Client: The target is a polysaccharide deacetylase family protein from Actinomycetes, possibly just one domain.

Target sequence: MAATFFLTGKWVEQYPEVTRRLAASPNFELANHTYGHLAFTGDCYGLPRIERRKMTGDVADTFDIVAGYGGRQTRYFRFPGLCHDRTALAELAPLGLTVVDGDVVSGDPFATAWRPIVRAVLDNVRPGSVIVLHVTEANAPMTDEALPHILAGLAERGLEPAALSEVLGTA

Starting nanobody: QVQLQESGGGLVQPGGSLRLSCAASGSVSRLLIVGWYRQAPGKQREPVAISYTEDYIKYAEPVKGRFTISRDNAQNKVYLQMNSLKPEDTAVYYCWLMSSSSPVASWGQGTQVTVSS

Where is the site?

Consultant: It spans the target helix carrying A60, F63 and D64, the R72–Y76 loop, and P94 and L95. The nanobody's CDR2 and framework meet the helix, while CDR3 runs along the loop. Numbering is sequential along each chain, with no antibody scheme. Every structure and binding outcome here is computed, not measured.

Client: Each step mutates the incumbent, our best nanobody so far. Is E54L with M98F something I'd regret ordering?

Consultant: No, predicted binding improves, and both mutations carry forward. Binder F98 packs against the target's F63, Q73, T74 and R75, as methionine does, and its rigid ring may fill that space better. Position 54 makes no steady contact either way, and binder S99 loses a backbone hydrogen bond to target R75. Neither mutation can be credited alone.

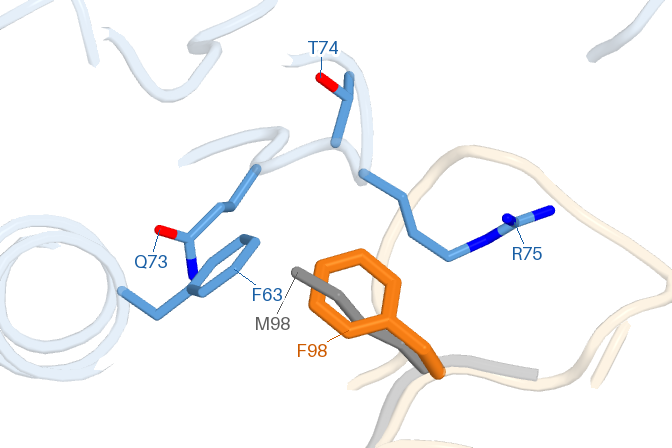
M98F beside target F63 and Q73–R75, with the old side chain gray, the new orange and target residues blue. Here and below, any dashes link polar atoms that lie close in one sampled model; a bond that most other predictions lack is treated as absent in the text.

Client: If we introduced I33D and V104S, should we expect improvement?

Consultant: No, expect a steep decline, with no reliable binding geometry. In the incumbent, I33 rests on target F63 and V104 on target R72. Small polar replacements probably give up that packing, and aspartate is costly to bury against a phenyl ring.

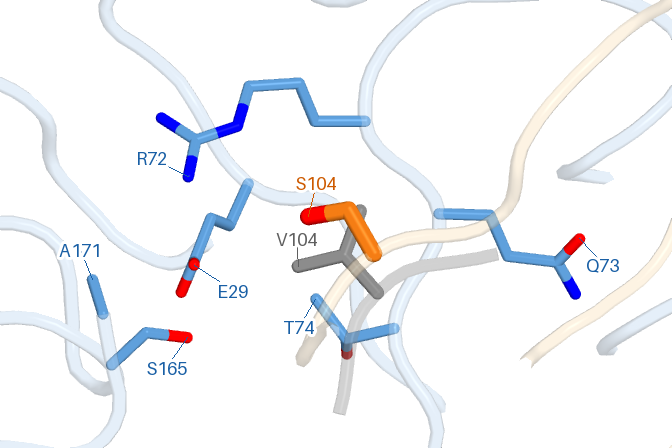
V104S near target E29 and R72–T74.

Client: Would swapping the incumbent for the Y56D, P103Y variant improve our hit?

Consultant: No, it's a large predicted setback, and the nanobody finds no convincing placement. Its Y56 normally covers target T56 and G57, while its P103 pairs backbones with target R75 and touches Y76 and T170. Losing either ring's fit could be responsible.

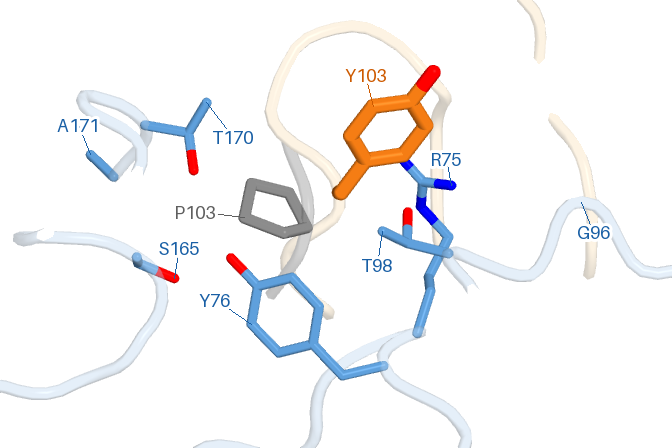
P103Y overlaid on the earlier pose, near target R75, Y76 and T170.

Client: Would I regret ordering F98P with V104P?

Consultant: Probably; predicted binding gets far worse, leaving no trustworthy pose. The mutations remove the binder's phenyl ring from target F63 and alter its contact with R72. Prolines also restrict the backbone, so two may distort CDR3.

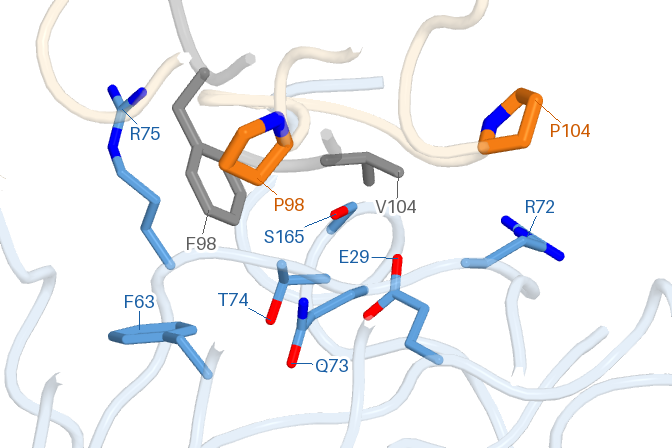
F98P and V104P beside target F63 and R72–R75.

Client: Should we expect S99V and P103L to help?

Consultant: No, expect a decline. Binder position 99 only grazes target R75 either way. L103 keeps the backbone bond and packs on target R75 and Y76, but loses T170. Elsewhere, contacts come and go, with binder Y52 losing its hydrogen bond to target A60. Proline may shape CDR3 better, though the contacts give no clear answer.

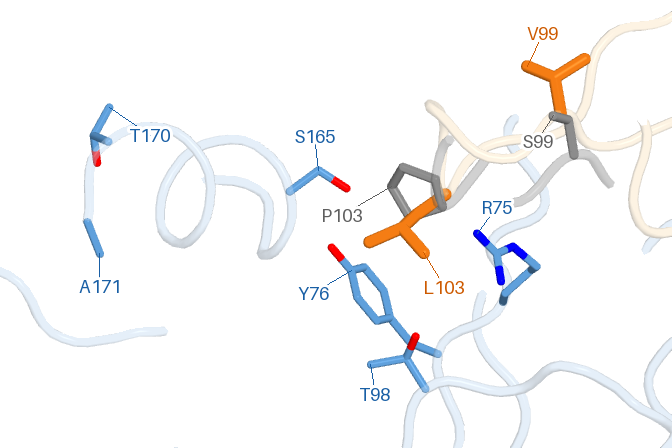
P103L and S99V near target R75, Y76 and T170.

Client: Would the L32I, P103T variant be an upgrade?

Consultant: No, a predicted setback. Binder I32 touches target R75 just as leucine does. T103 gains a hydrogen bond to target S165 but loses T170 and the backbone pairing with R75. Binder S102 also lets go of R75, and I33 of target F63. One new bond apparently cannot cover those losses.

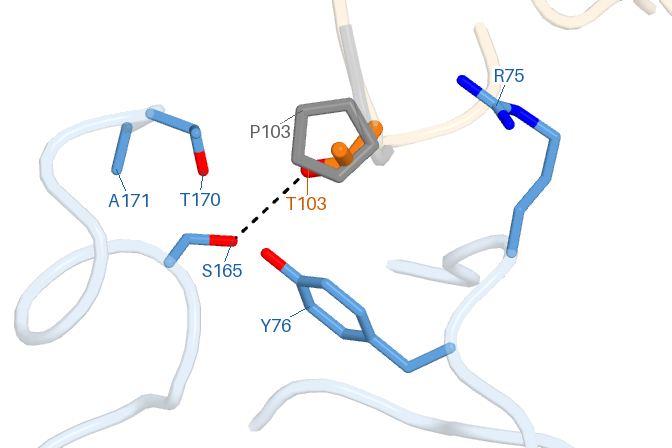
P103T near target R75, Y76 and S165.

Client: Is S99P with S102R an order I'd regret?

Consultant: Probably; modelled binding gets worse. Binder P99, like serine, only brushes target R75. R102 keeps the backbone bond to R75 but loses serine's hydrogen bond to target A171. That loss, or a stiffened CDR3, may outweigh binder I50's new contact with target D64.

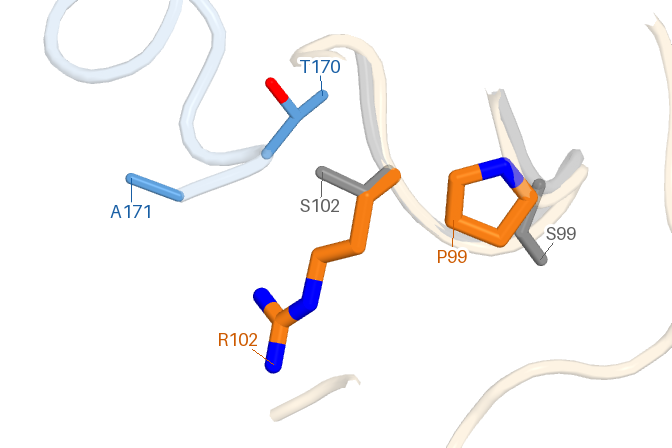
S102R and S99P near target T170 and A171.

Client: If we introduced Y52F and Y56L, would the binder improve?

Consultant: No, expect a sharp drop, without a credible complex. Binder Y52 hydrogen-bonds to target A60 and D64 while packing on F63 and L95. Phenylalanine keeps the ring but lacks the hydroxyl, and leucine removes the ring over target T56. Either loss could unseat CDR2.

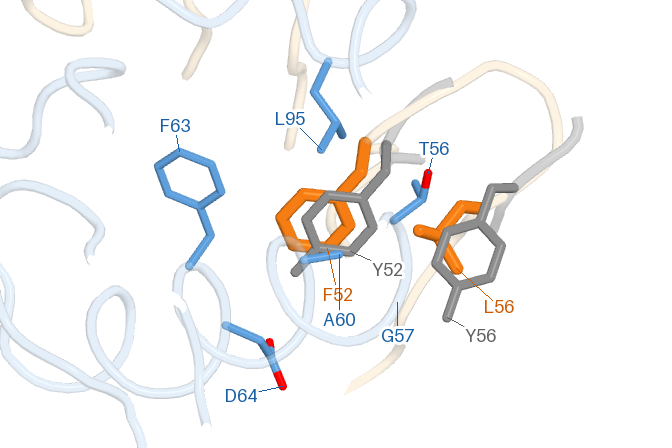
Y52F and Y56L beside target T56, A60, F63 and D64.

Client: Would switching to Y56S and S100W improve our hit?

Consultant: No, a major predicted setback, with no dependable docking. Serine offers little to replace binder Y56's packing on target T56 and G57. Binder S100 hardly reaches target R75, and a bulky tryptophan there might crowd the interface.

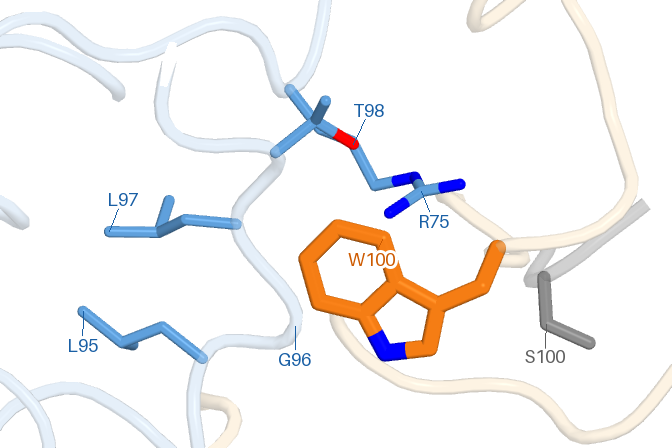
S100W overlaid on the earlier pose, near target R75 and L95.

Client: Would I be sorry to order Y56K with F98Y?

Consultant: Probably; predicted binding is far worse, and the pose becomes uncertain. Lysine replaces the flat surface over target T56 with a flexible, charged chain. Tyrosine adds a hydroxyl where binder F98 nestles between target F63 and Q73–R75, possibly without room for it.

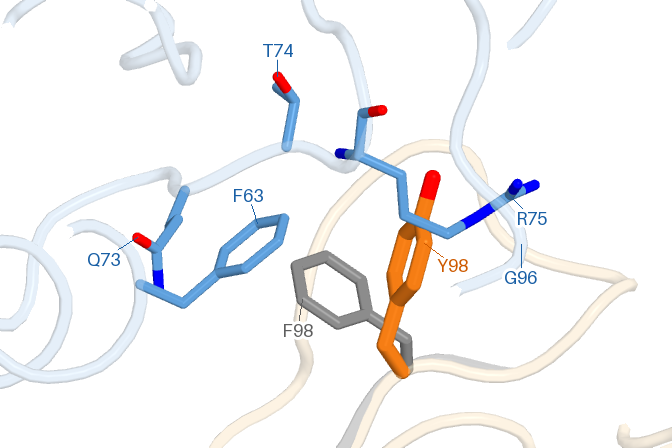
F98Y overlaid on the earlier pose, beside target F63 and Q73–R75.

Client: Should we expect improvement from R30S and K58R?

Consultant: Yes, improvement is expected, and both join the incumbent. Binder R58 keeps lysine's salt bridges to target D61 and D64 and adds packing on A60. Its broad guanidinium group plausibly suits those paired acids. Position 30 has no steady contact before or after, but may contribute indirectly. Elsewhere, binder I33 gains target R75 as L32 and S102 release it, and Y56 shifts toward target P94.

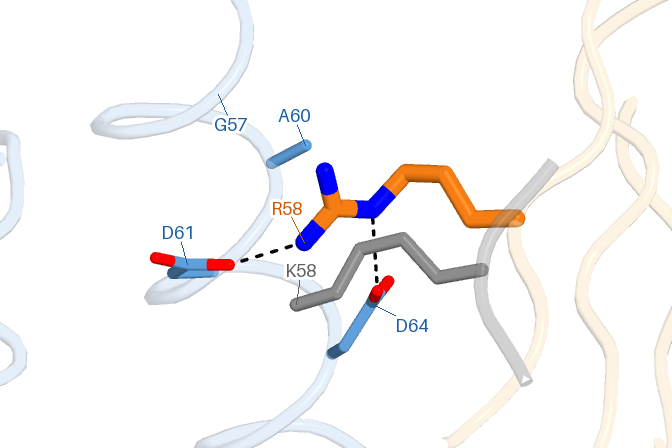
K58R beside target A60, D61 and D64.

Client: Would swapping the incumbent for Y52L with V104W do better?

Consultant: No, a large setback is predicted. Binder L52 touches target A60 and L95 but loses tyrosine's F63 packing and D64 hydrogen bond. W104 extends beyond target R72 to T74, S165 and A171, and hydrogen-bonds to E29. Given those gains, I suspect the loss at 52, though the tryptophan isn't cleared.

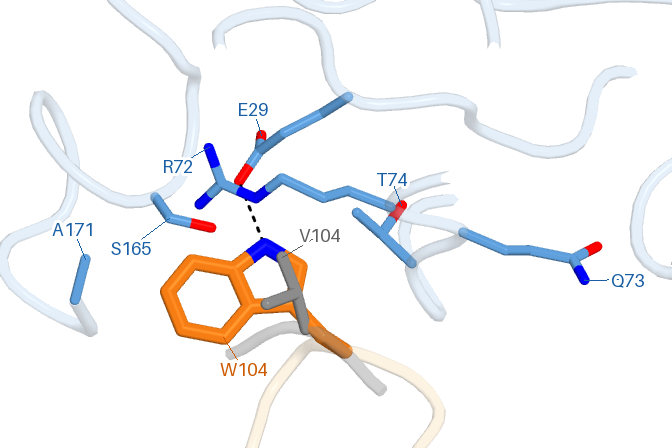
V104W near target E29, R72, T74 and S165.

Client: Is I33V with Y56L something I'd regret?

Consultant: Probably; computed binding gets much worse. Binder I33 packs on target F63 and R75, and Y56 on target T56, P94 and L95. Both smaller replacements only skim the surface, and binder Y52 and W96 also lose target F63. Hydrophobic character seems insufficient without the reach.

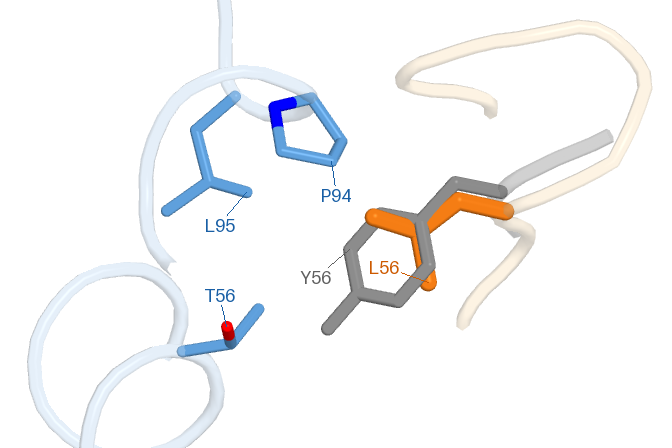
Y56L near target T56, P94 and L95.

Client: If we introduced D55G and V104Y, should we expect a gain?

Consultant: Yes, a gain is expected, and both carry forward. Binder Y104 keeps valine's contact with target R72, adds packing on T74 and E29, and hydrogen-bonds to E29. Position 55 makes no steady contact either way, but binder T53 gains hydrogen bonds to the backbone of target A93 and P94, and L54 now touches A93. Glycine may let CDR2 settle closer, so either mutation could be helping.

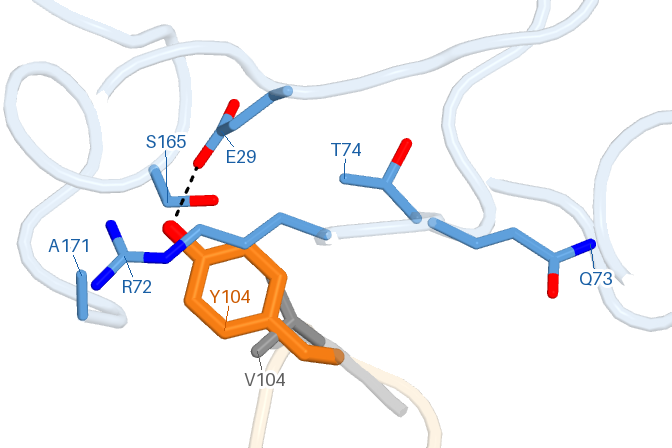
V104Y beside target E29, R72 and T74.

Client: Would the Y56K, A105L variant improve our hit?

Consultant: No, it's a severe predicted setback, in a different pose. Binder K56 forms a salt bridge with target D61 but abandons T56, P94 and L95. L105 loses alanine's backbone pairing with target Q73. The new charge pair apparently cannot replace those two anchors.

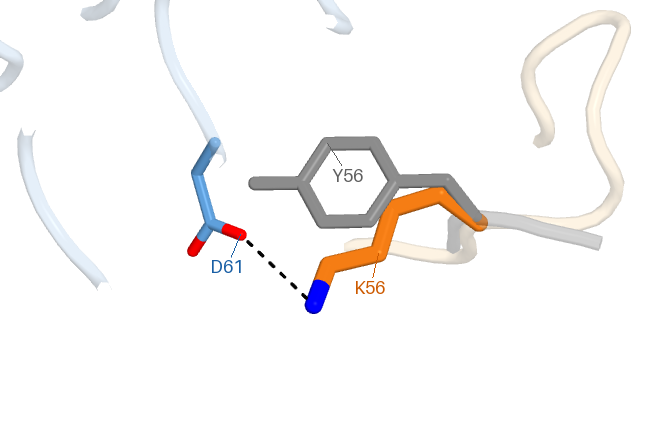
Y56K and target D61, with the old binder overlaid on the new pose.

Client: Would I regret ordering R58N with Y104H?

Consultant: Probably; predicted binding falls steeply, and no placement is convincing. Neutral asparagine cannot reproduce binder R58's salt bridges to target D61 and D64. Histidine is shorter than tyrosine and may not reach target E29.

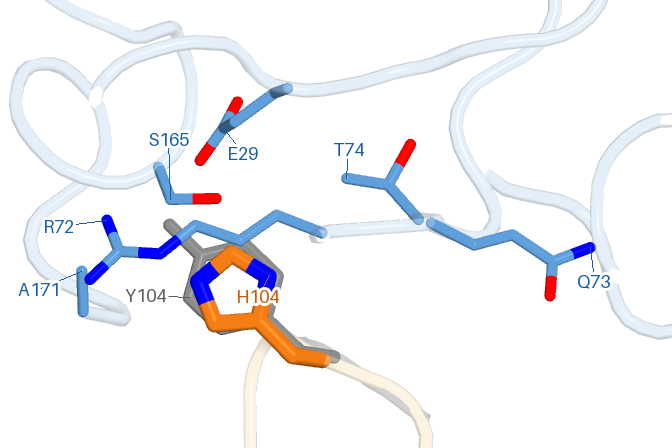
Y104H overlaid on the earlier pose, near target E29, R72 and T74.

Client: Should we expect F98D and Y104R to improve the binder?

Consultant: No, expect a large decline. Binder D98 gains a salt bridge to target R75 but loses F63, Q73 and T74. R104 loses target E29 and T74 and brings positive charge close to R72. Lost packing and repulsion probably both hurt.

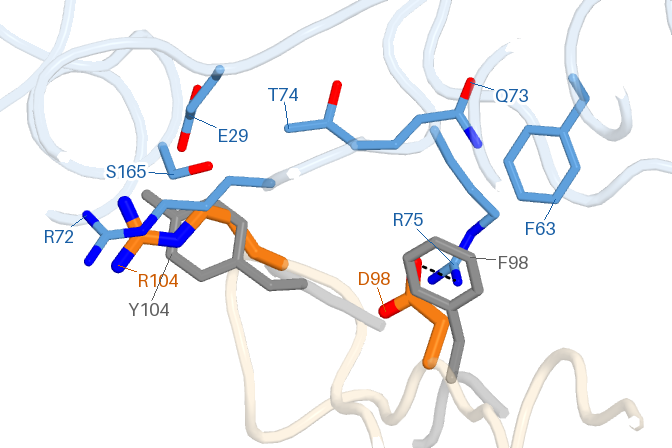
Y104R and F98D beside target E29, F63, R72 and R75.

Client: Which design comes out best?

Consultant: The one with R30S, E54L, D55G, K58R, M98F and V104Y. It is predicted to bind far better than the start, with a confidently modelled interface.

Final sequence: QVQLQESGGGLVQPGGSLRLSCAASGSVSSLLIVGWYRQAPGKQREPVAISYTLGYIRYAEPVKGRFTISRDNAQNKVYLQMNSLKPEDTAVYYCWLFSSSSPYASWGQGTQVTVSS

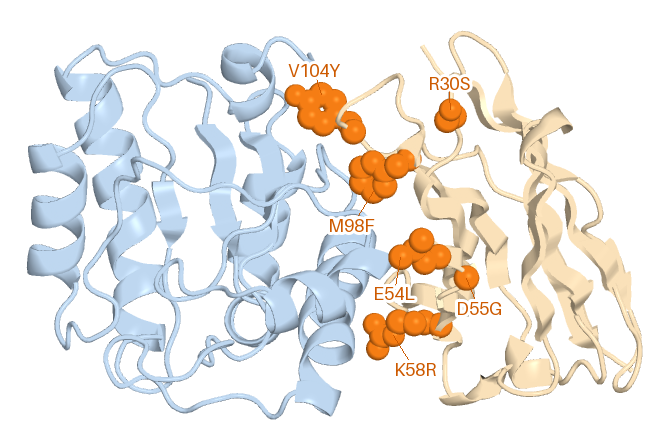
The final complex, with the target pale blue, the binder pale orange and side chains differing from the start as orange spheres.

Client: So what does this target want from a binder?

Consultant: Mutations come in pairs, so individual preferences are inferences. The predictions favor close packing around target F63, supplied by binder I33, Y52, W96 and F98. Position 52 suits a ring with a hydroxyl for target D64, while 98 suits a plain phenyl ring. Arginine at 58 matches target D61 and D64.

At the edges, they favor tyrosine at binder 56, against target T56, P94 and L95; every variant replacing it fares far worse in the models. Tyrosine at 104 suits target E29 and R72. Keep P103, and A105 with its backbone pairing to target Q73. Glycine at 55 may help CDR2 approach target A93 and P94.

Avoid shrinking the packing residues, adding prolines to CDR3, placing positive charge beside target R72, or trading an aromatic ring for a lone salt bridge.